Q: What is the starting design, and how does it sit on its target, a bacterial Lrp/AsnC family transcriptional regulator?

Target: MNNYITIMYTNISREEQLSEVSACLSVFTDINDWTIDFGDIDKVLRISSRKEIDGQVSNALREVGLMSTVKEVFPC

Starting nanobody: QVQLVESGGGLVQAGGSLRLSCAASGATVSSLDMTWFRQAPGKEREFVAAVYKIGGSTTYLPSVKGRFTISRDNAKNTVYLQMSSLKPEDTAVYYCGGVDFNPSRGRPGKKYWGQGTQVTVSS

Backbone model:
């Protein structure tokens, strides 16, 4: 079975934006889990998934007004 | 055991209206971030709308903003999607979802979704 890790930089600056990310990502059946790292100026979004989903996630976030930049996608 | 059951779908002409309902059991709709999403044949699931448990704010897919309204009735433990000015492009199976998300944890909680209800908009 294949899993992928996607690392994205985001411009999240407000707590309500985290709820928007959660709602947007909840529709993806191929996402196993995700986390947002609070320890940096850029909120780093880390996604575990069964398929490569970086493009789909970027589009979904952009549609609700969130900027993201894919840093890395790797199988694990 | 949380269950979400959608109803209210059907066939409607373009320009028409429908109200979808999502009845919840096993959890209160006020304890979850509630969402609607849709999937047309051969397409990926698409976020449509959300209403958040904290503050009650809403988010909409841009293509439905102004035409669709999500709302929550805590007394009936039900979430609605009022759809108006429907277009053939809105044809899809619509799903109600719920997420137990806590922003302080920075990770998703448990997700729930129903079996879906078909909306067909004829030209």
């Amino acid at each position: 079975m294949n899993n992928y890790i996607t690392i994205m930089y985001t411009n999240i600056s407000r707590e309500e934006q985290l709820s928007e990310v959660s709602a947007c990502l909840s529709v993806f059946t191929d996402i196993n889990d995700w986390t947002i790292d609070f320890g940096d100026i850029d909120k780093v979004l880390r996604i575990s998934s069964r398929k490569e989903i970086d493009g789909q996630v970027s589009n979904a976030l952009r549609e609700v007004g969130l900027m993201s930049t894919v840093k890395e996608v790797f199988p694990c | 055991q949380v269950q979400l059951v959608e109803s209210g779908g059907g066939l409607v002409q373009a320009g028409g209206s429908l109200r979808l309902s999502c009845a919840a059991s096993g959890a209160t709709v006020s304890s979850l971030d509630m969402t609607w999403f849709r999937q047309a044949p051969g397409k990926e699931r698409e976020f449509v709308a959300a209403v958040y448990k904290i503050g009650g704010s809403t988010t909409y897919l841009p293509s439905v903003k102004g035409r669709f309204t999500i709302s929550r009735d805590n007394a009936k433990n039900t979430v609605y999607l009022q759809m108006s000015s429907l277009k053939p492009e809105d044809t899809a199976v619509y799903y109600c979802g719920g997420v137990d998300f806590n922003p302080s944890r920075g990770r998703p909680g448990k997700k729930y979704w129903g079996q879906g209800t078909q909306v067909t908009v004829s030209s």

A: All structures and binding effects here are computed predictions, not experimental findings. With sequential numbering along each chain, the binder's Thr35, Phe47 and Tyr52 gather around Ala23 on a target helix. In CDR3, Phe101 bridges that helix and target Trp34, while residues 106 to 108 follow a target strand.

Q: Is D33S/T35G/Y52N/P108I predicted to be the better binder?

A: No, far worse, with no reliable pose. In CDR2, Tyr52 covers target Ser19, Glu20 and Ala23. Shrinking it and Thr35 may uncover the helix, though no swap is isolated.

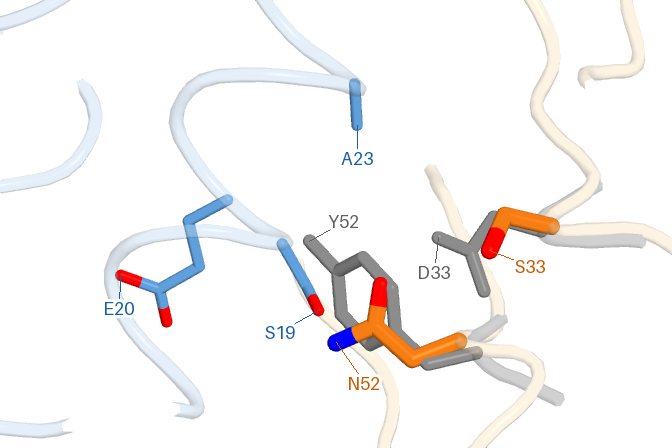
Y52N and D33S overlaid on the earlier pose, with old side chains gray, new ones orange, and target Ser19, Glu20 and Ala23 blue. Dashes in these pictures mark polar contacts in a single prediction; the discussion ignores those that don't recur across predictions.

Q: Would T35V hold the target more firmly?

A: Yes, it is predicted to, and it carries forward. This CDR1 position still meets target Ala23, and binder Trp113 gains contact with target Ser26. Replacing a hydroxyl with a methyl probably suits the nonpolar alanine.

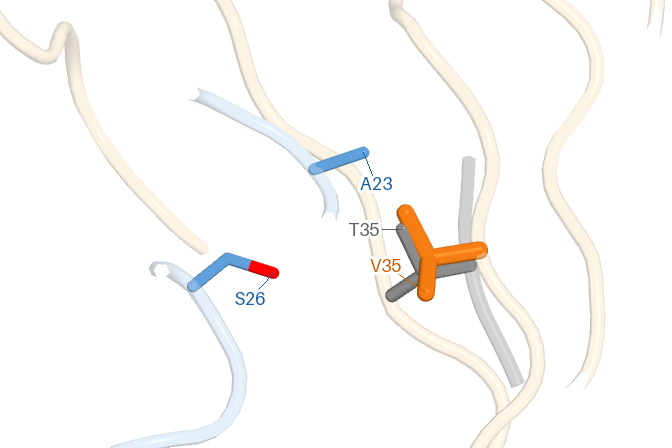
T35V beside target Ala23 and Ser26.

Q: How would K111R change the interaction?

A: Little change is predicted, so Lys111 stays. Arginine keeps this CDR3 contact with target Ser26 and adds hydrogen bonds to the target backbone at Phe28 and Ile31, without evident benefit.

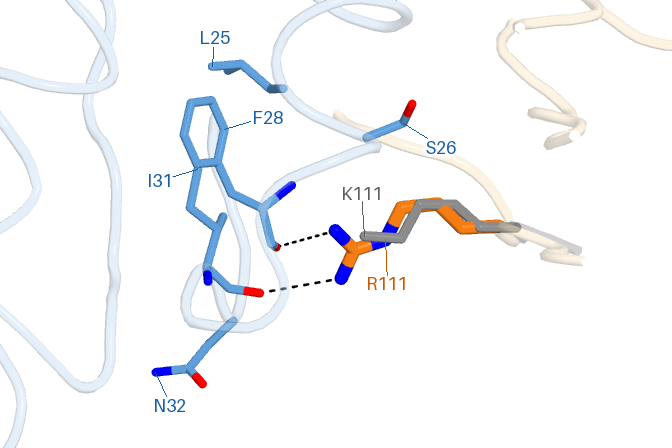
K111R near target Ser26, Phe28 and Ile31.

Q: Which binds more strongly, T59N/F101I or the best design so far?

A: The best design so far, by a wide predicted margin. The candidate cannot be placed confidently. Thr59 hydrogen-bonds to target Glu20, and Phe101 rests against target Leu18, Ser19, Ser22 and Trp34, a patch isoleucine may not span.

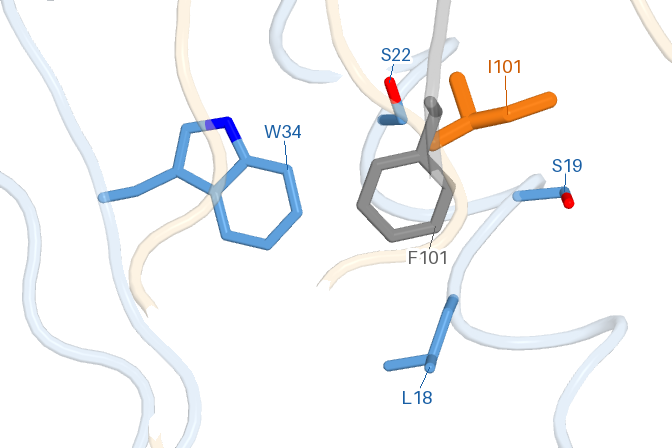
F101I among target Leu18, Ser19, Ser22 and Trp34.

Q: Is the effect of S104F/G106S/R107T/P108L on affinity positive, negative or null?

A: Strongly negative, as modelled. Binder position 106 loses its backbone hydrogen bond to target Ile36, position 107 its salt bridge to target Asp33, and Pro103 its contact with the helix. CDR3 seems to slip out of alignment.

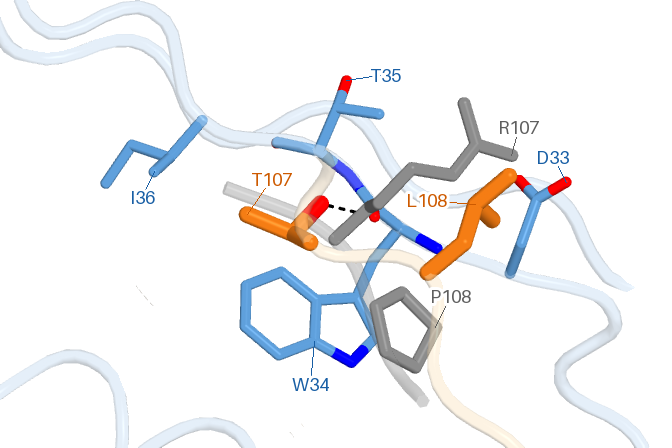
R107T and P108L along target Asp33 to Ile36.

Q: Is V99Q/F101I predicted to bind better?

A: No, far worse, without a dependable pose. Val99 only grazes target Ser22 and Ser26, where the longer glutamine may not fit. Replacing Phe101 is again a suspect, though never tested alone.

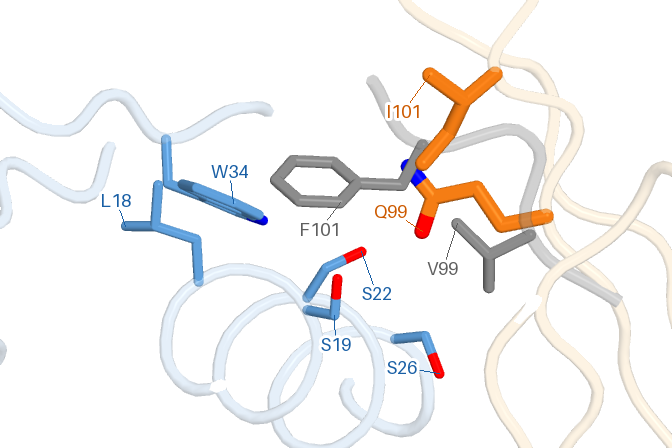
F101I and V99Q overlaid on the earlier pose near target Leu18, Ser22, Ser26 and Trp34.

Q: Would Y52G/P108R give a firmer hold?

A: No, a much looser one is expected, and the pose is uncertain. Glycine removes the ring covering the helix, while arginine puts bulk and charge where proline meets target Trp34. Either could hurt.

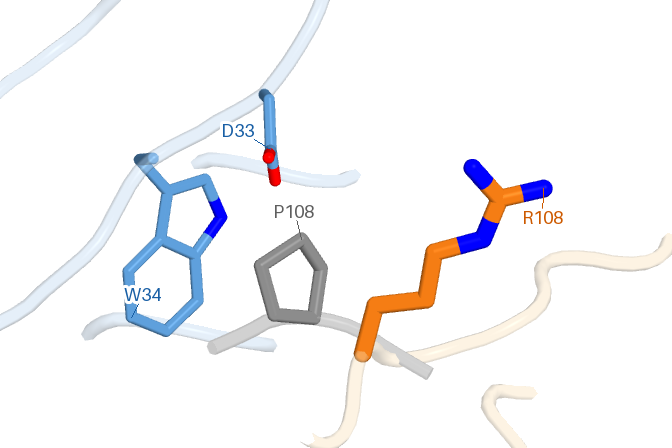
P108R overlaid on the earlier pose beside target Asp33 and Trp34.

Q: What would V99T/S104T/G106K/K111R do to the interaction?

A: It is predicted to strengthen it, and all four swaps are kept. Lys106 retains the backbone bond to target Ile36 and, unlike glycine, has a side chain to lay against target Phe38. Arg111 bonds to the backbone of target Ile31, while both threonines merely brush the helix. Since K111R alone is neutral, Lys106 is a plausible but unproven source of the gain.

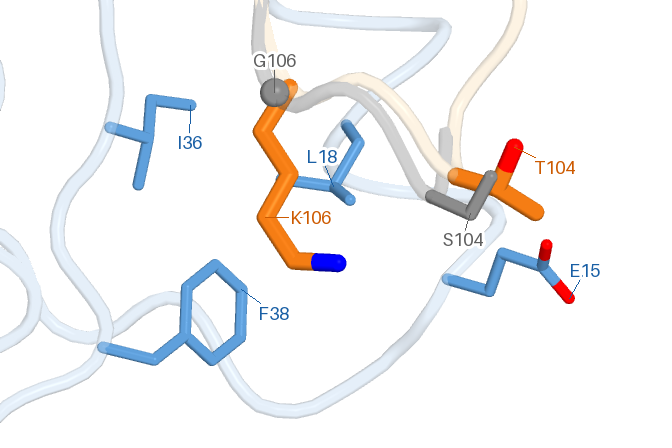
G106K and S104T near target Glu15, Leu18, Ile36 and Phe38.

Q: How does D33P/V35Y rank against the best design so far?

A: Far below it in predicted binding, with no convincing placement. Tyrosine is probably too large for valine's spot against target Ala23, and proline may distort CDR1 near target Ser19.

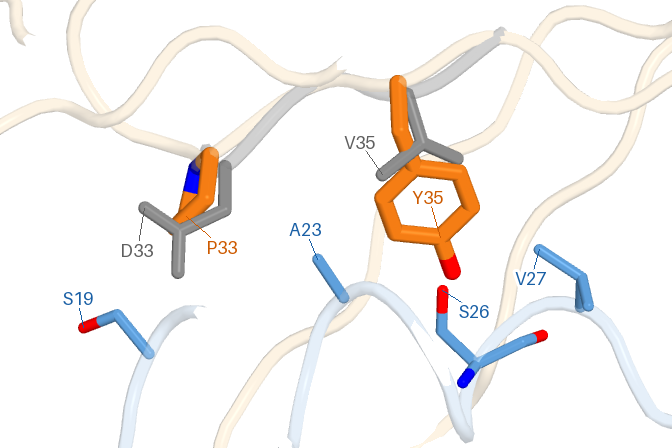
D33P and V35Y overlaid on the earlier pose near target Ser19, Ala23 and Val27.

Q: What is the effect of T59I/T104G/R107N/R111D on affinity?

A: Sharply negative in the prediction, leaving the pose unresolved. Isoleucine cannot reproduce Thr59's hydrogen bond to target Glu20, and aspartate cannot donate arginine's to the backbone of target Ile31. Both losses may contribute.

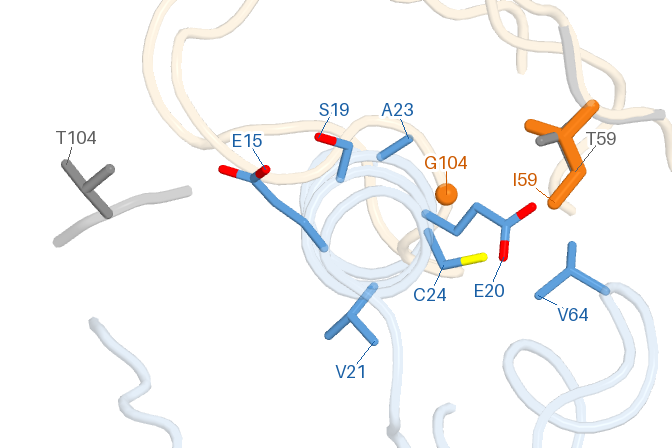
T59I and T104G overlaid on the earlier pose near target Glu15, Glu20 and Val64.

Q: Is T99D/T104G the better binder in the predictions?

A: No, far worse, and no clear pose emerges. The threonines only skim target Ser22 and Glu15, so contacts explain little. Burying a charge or loosening CDR3 might be responsible.

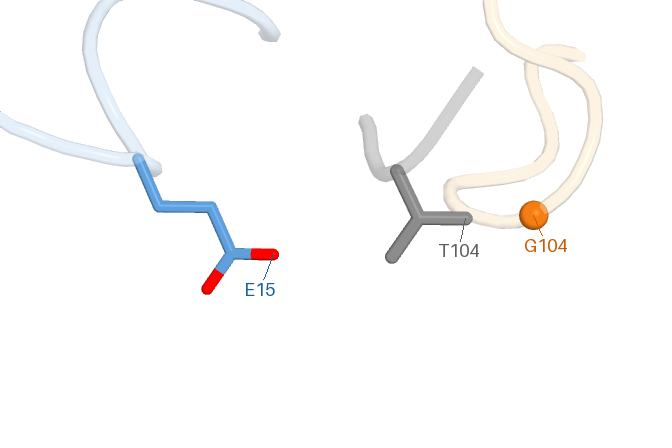
T104G overlaid on the earlier pose beside target Glu15.

Q: With V35I/P108A, would the binder hold on more firmly?

A: Yes, as modelled, and both swaps carry forward. Ile35 offers target Ala23 a larger nonpolar side chain. Ala108 keeps proline's contacts with target Asp33 and Trp34 and adds a backbone hydrogen bond to the latter, plausibly through the amide hydrogen that proline lacks. Either swap could supply the gain.

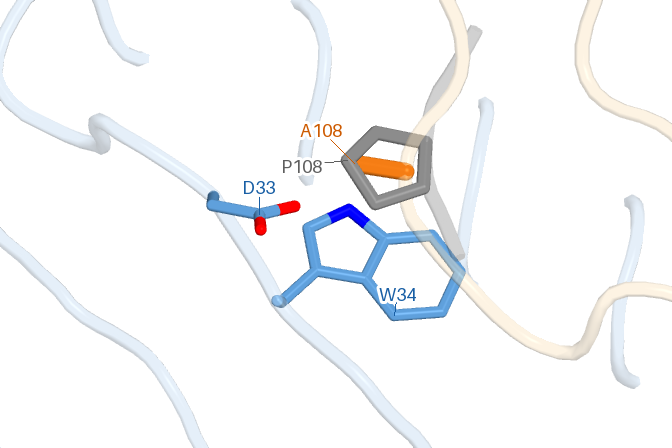
P108A beside target Asp33 and Trp34.

Q: How would I35N alter the interaction?

A: It is expected to weaken it greatly, leaving no trustworthy pose. A polar amide replaces the hydrocarbon against target Ala23, probably without partners to make up for the water it sheds.

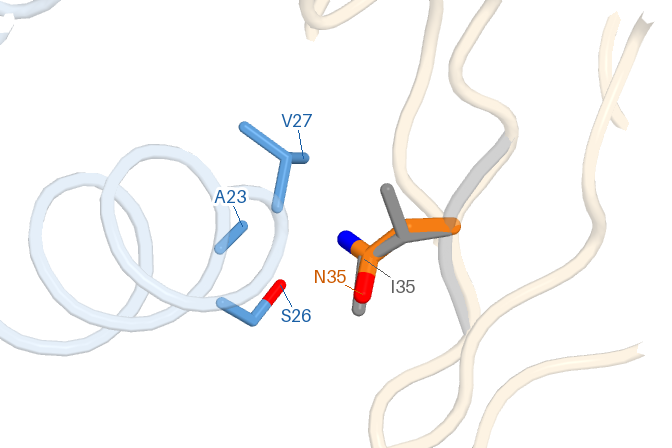
I35N overlaid on the earlier pose near target Ala23, Ser26 and Val27.

Q: Between A108Y and the best design so far, which binds more strongly?

A: The best design so far is predicted to. Tyr108 keeps the backbone bond to target Trp34, but Arg107 loses its salt bridge, and Tyr52 and Lys106 lose packing against target Ala23 and Ile36, respectively. The bulky ring may nudge the interface apart.

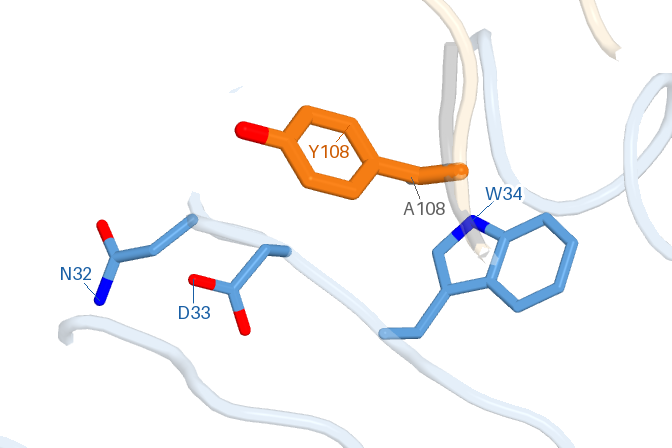
A108Y beside target Asn32, Asp33 and Trp34.

Q: Is I35T/K106G/R107Y/A108S positive, negative or null for affinity?

A: Heavily negative, as computed, and the pose shifts. Tyr107 takes over position 106's backbone bond to target Ile36, while the salt bridge to target Asp33 and the backbone bond to target Trp34 disappear. Binder residues 35 and 47 leave target Ala23, suggesting that the new strand pairing fits the helix poorly.

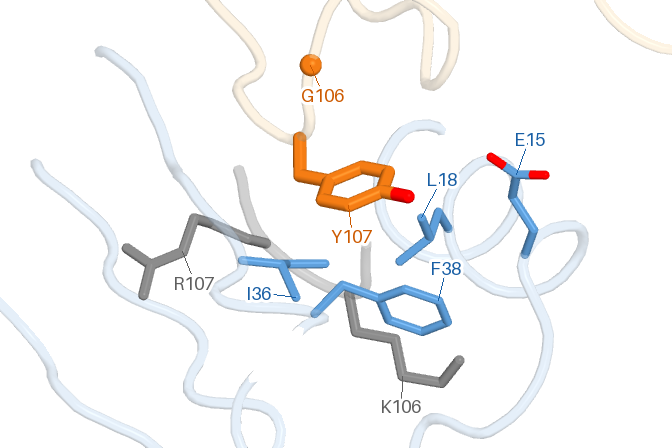
R107Y and K106G near target Leu18, Ile36 and Phe38, with the old binder overlaid on the new pose.

Q: Is Y52R/R111K predicted to be a better binder?

A: No, far worse. Arg52 hydrogen-bonds to target Ser19 but gives up tyrosine's contacts with target Glu20 and Ala23. Lys111 still reaches the target backbone, and lysine and arginine look equivalent there earlier, so losing the ring is the likelier cause.

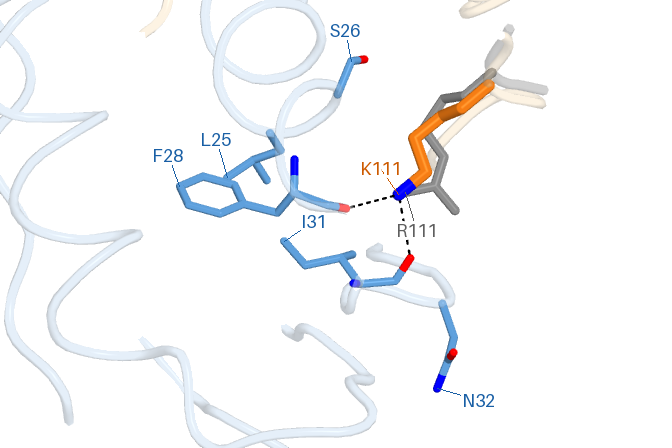
R111K near target Ser26, Phe28, Ile31 and Asn32.

Q: Would A50Y/Y52R/T59D/F101T grip the target more firmly?

A: No, far less firmly by prediction, with no settled pose. Tyr52 and Phe101 both lose their rings, Tyr50 may crowd target Ala23, and Asp59 may repel target Glu20. These effects cannot be separated.

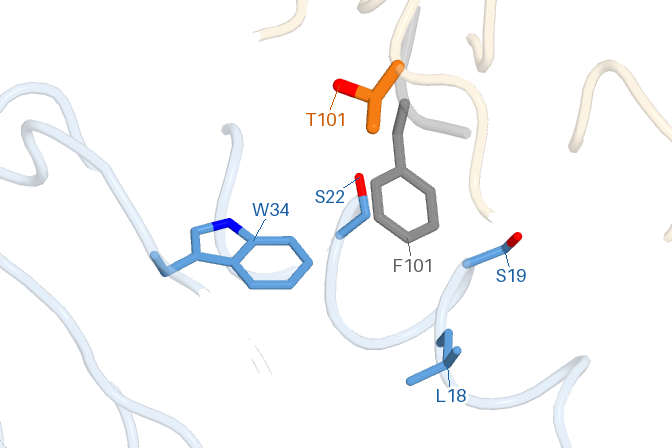
F101T overlaid on the earlier pose among target Leu18, Ser19, Ser22 and Trp34.

Q: Which design is best overall?

A: The one carrying T35I/V99T/S104T/G106K/P108A/K111R. It is predicted to bind far better than the start, with a confidently modelled interface.

Final design: QVQLVESGGGLVQAGGSLRLSCAASGATVSSLDMIWFRQAPGKEREFVAAVYKIGGSTTYLPSVKGRFTISRDNAKNTVYLQMSSLKPEDTAVYYCGGTDFNPTRKRAGKRYWGQGTQVTVSS

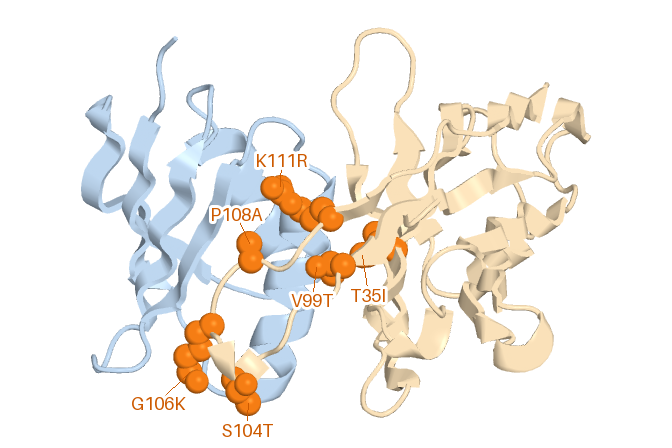
The final complex, with the target pale blue, the binder pale orange and changed side chains as orange spheres.

Q: What does this target want from a binder?

A: On the helix, the predictions favor a medium-sized nonpolar side chain, valine or isoleucine, at binder position 35 against target Ala23. They also favor keeping aromatic Tyr52 and Phe101, and Thr59's hydroxyl for target Glu20, though that evidence comes from combined swaps.

Along the strand, they favor backbone pairing from binder positions 106 and 108, with a small residue such as alanine at 108, Lys106 against target Phe38 and Arg107 opposite target Asp33. Lysine or arginine serves at 111. Avoid a polar amide at 35 and a bulky ring at 108, and, less certainly, tyrosine at 35 or acidic residues at 59, 99 and 111.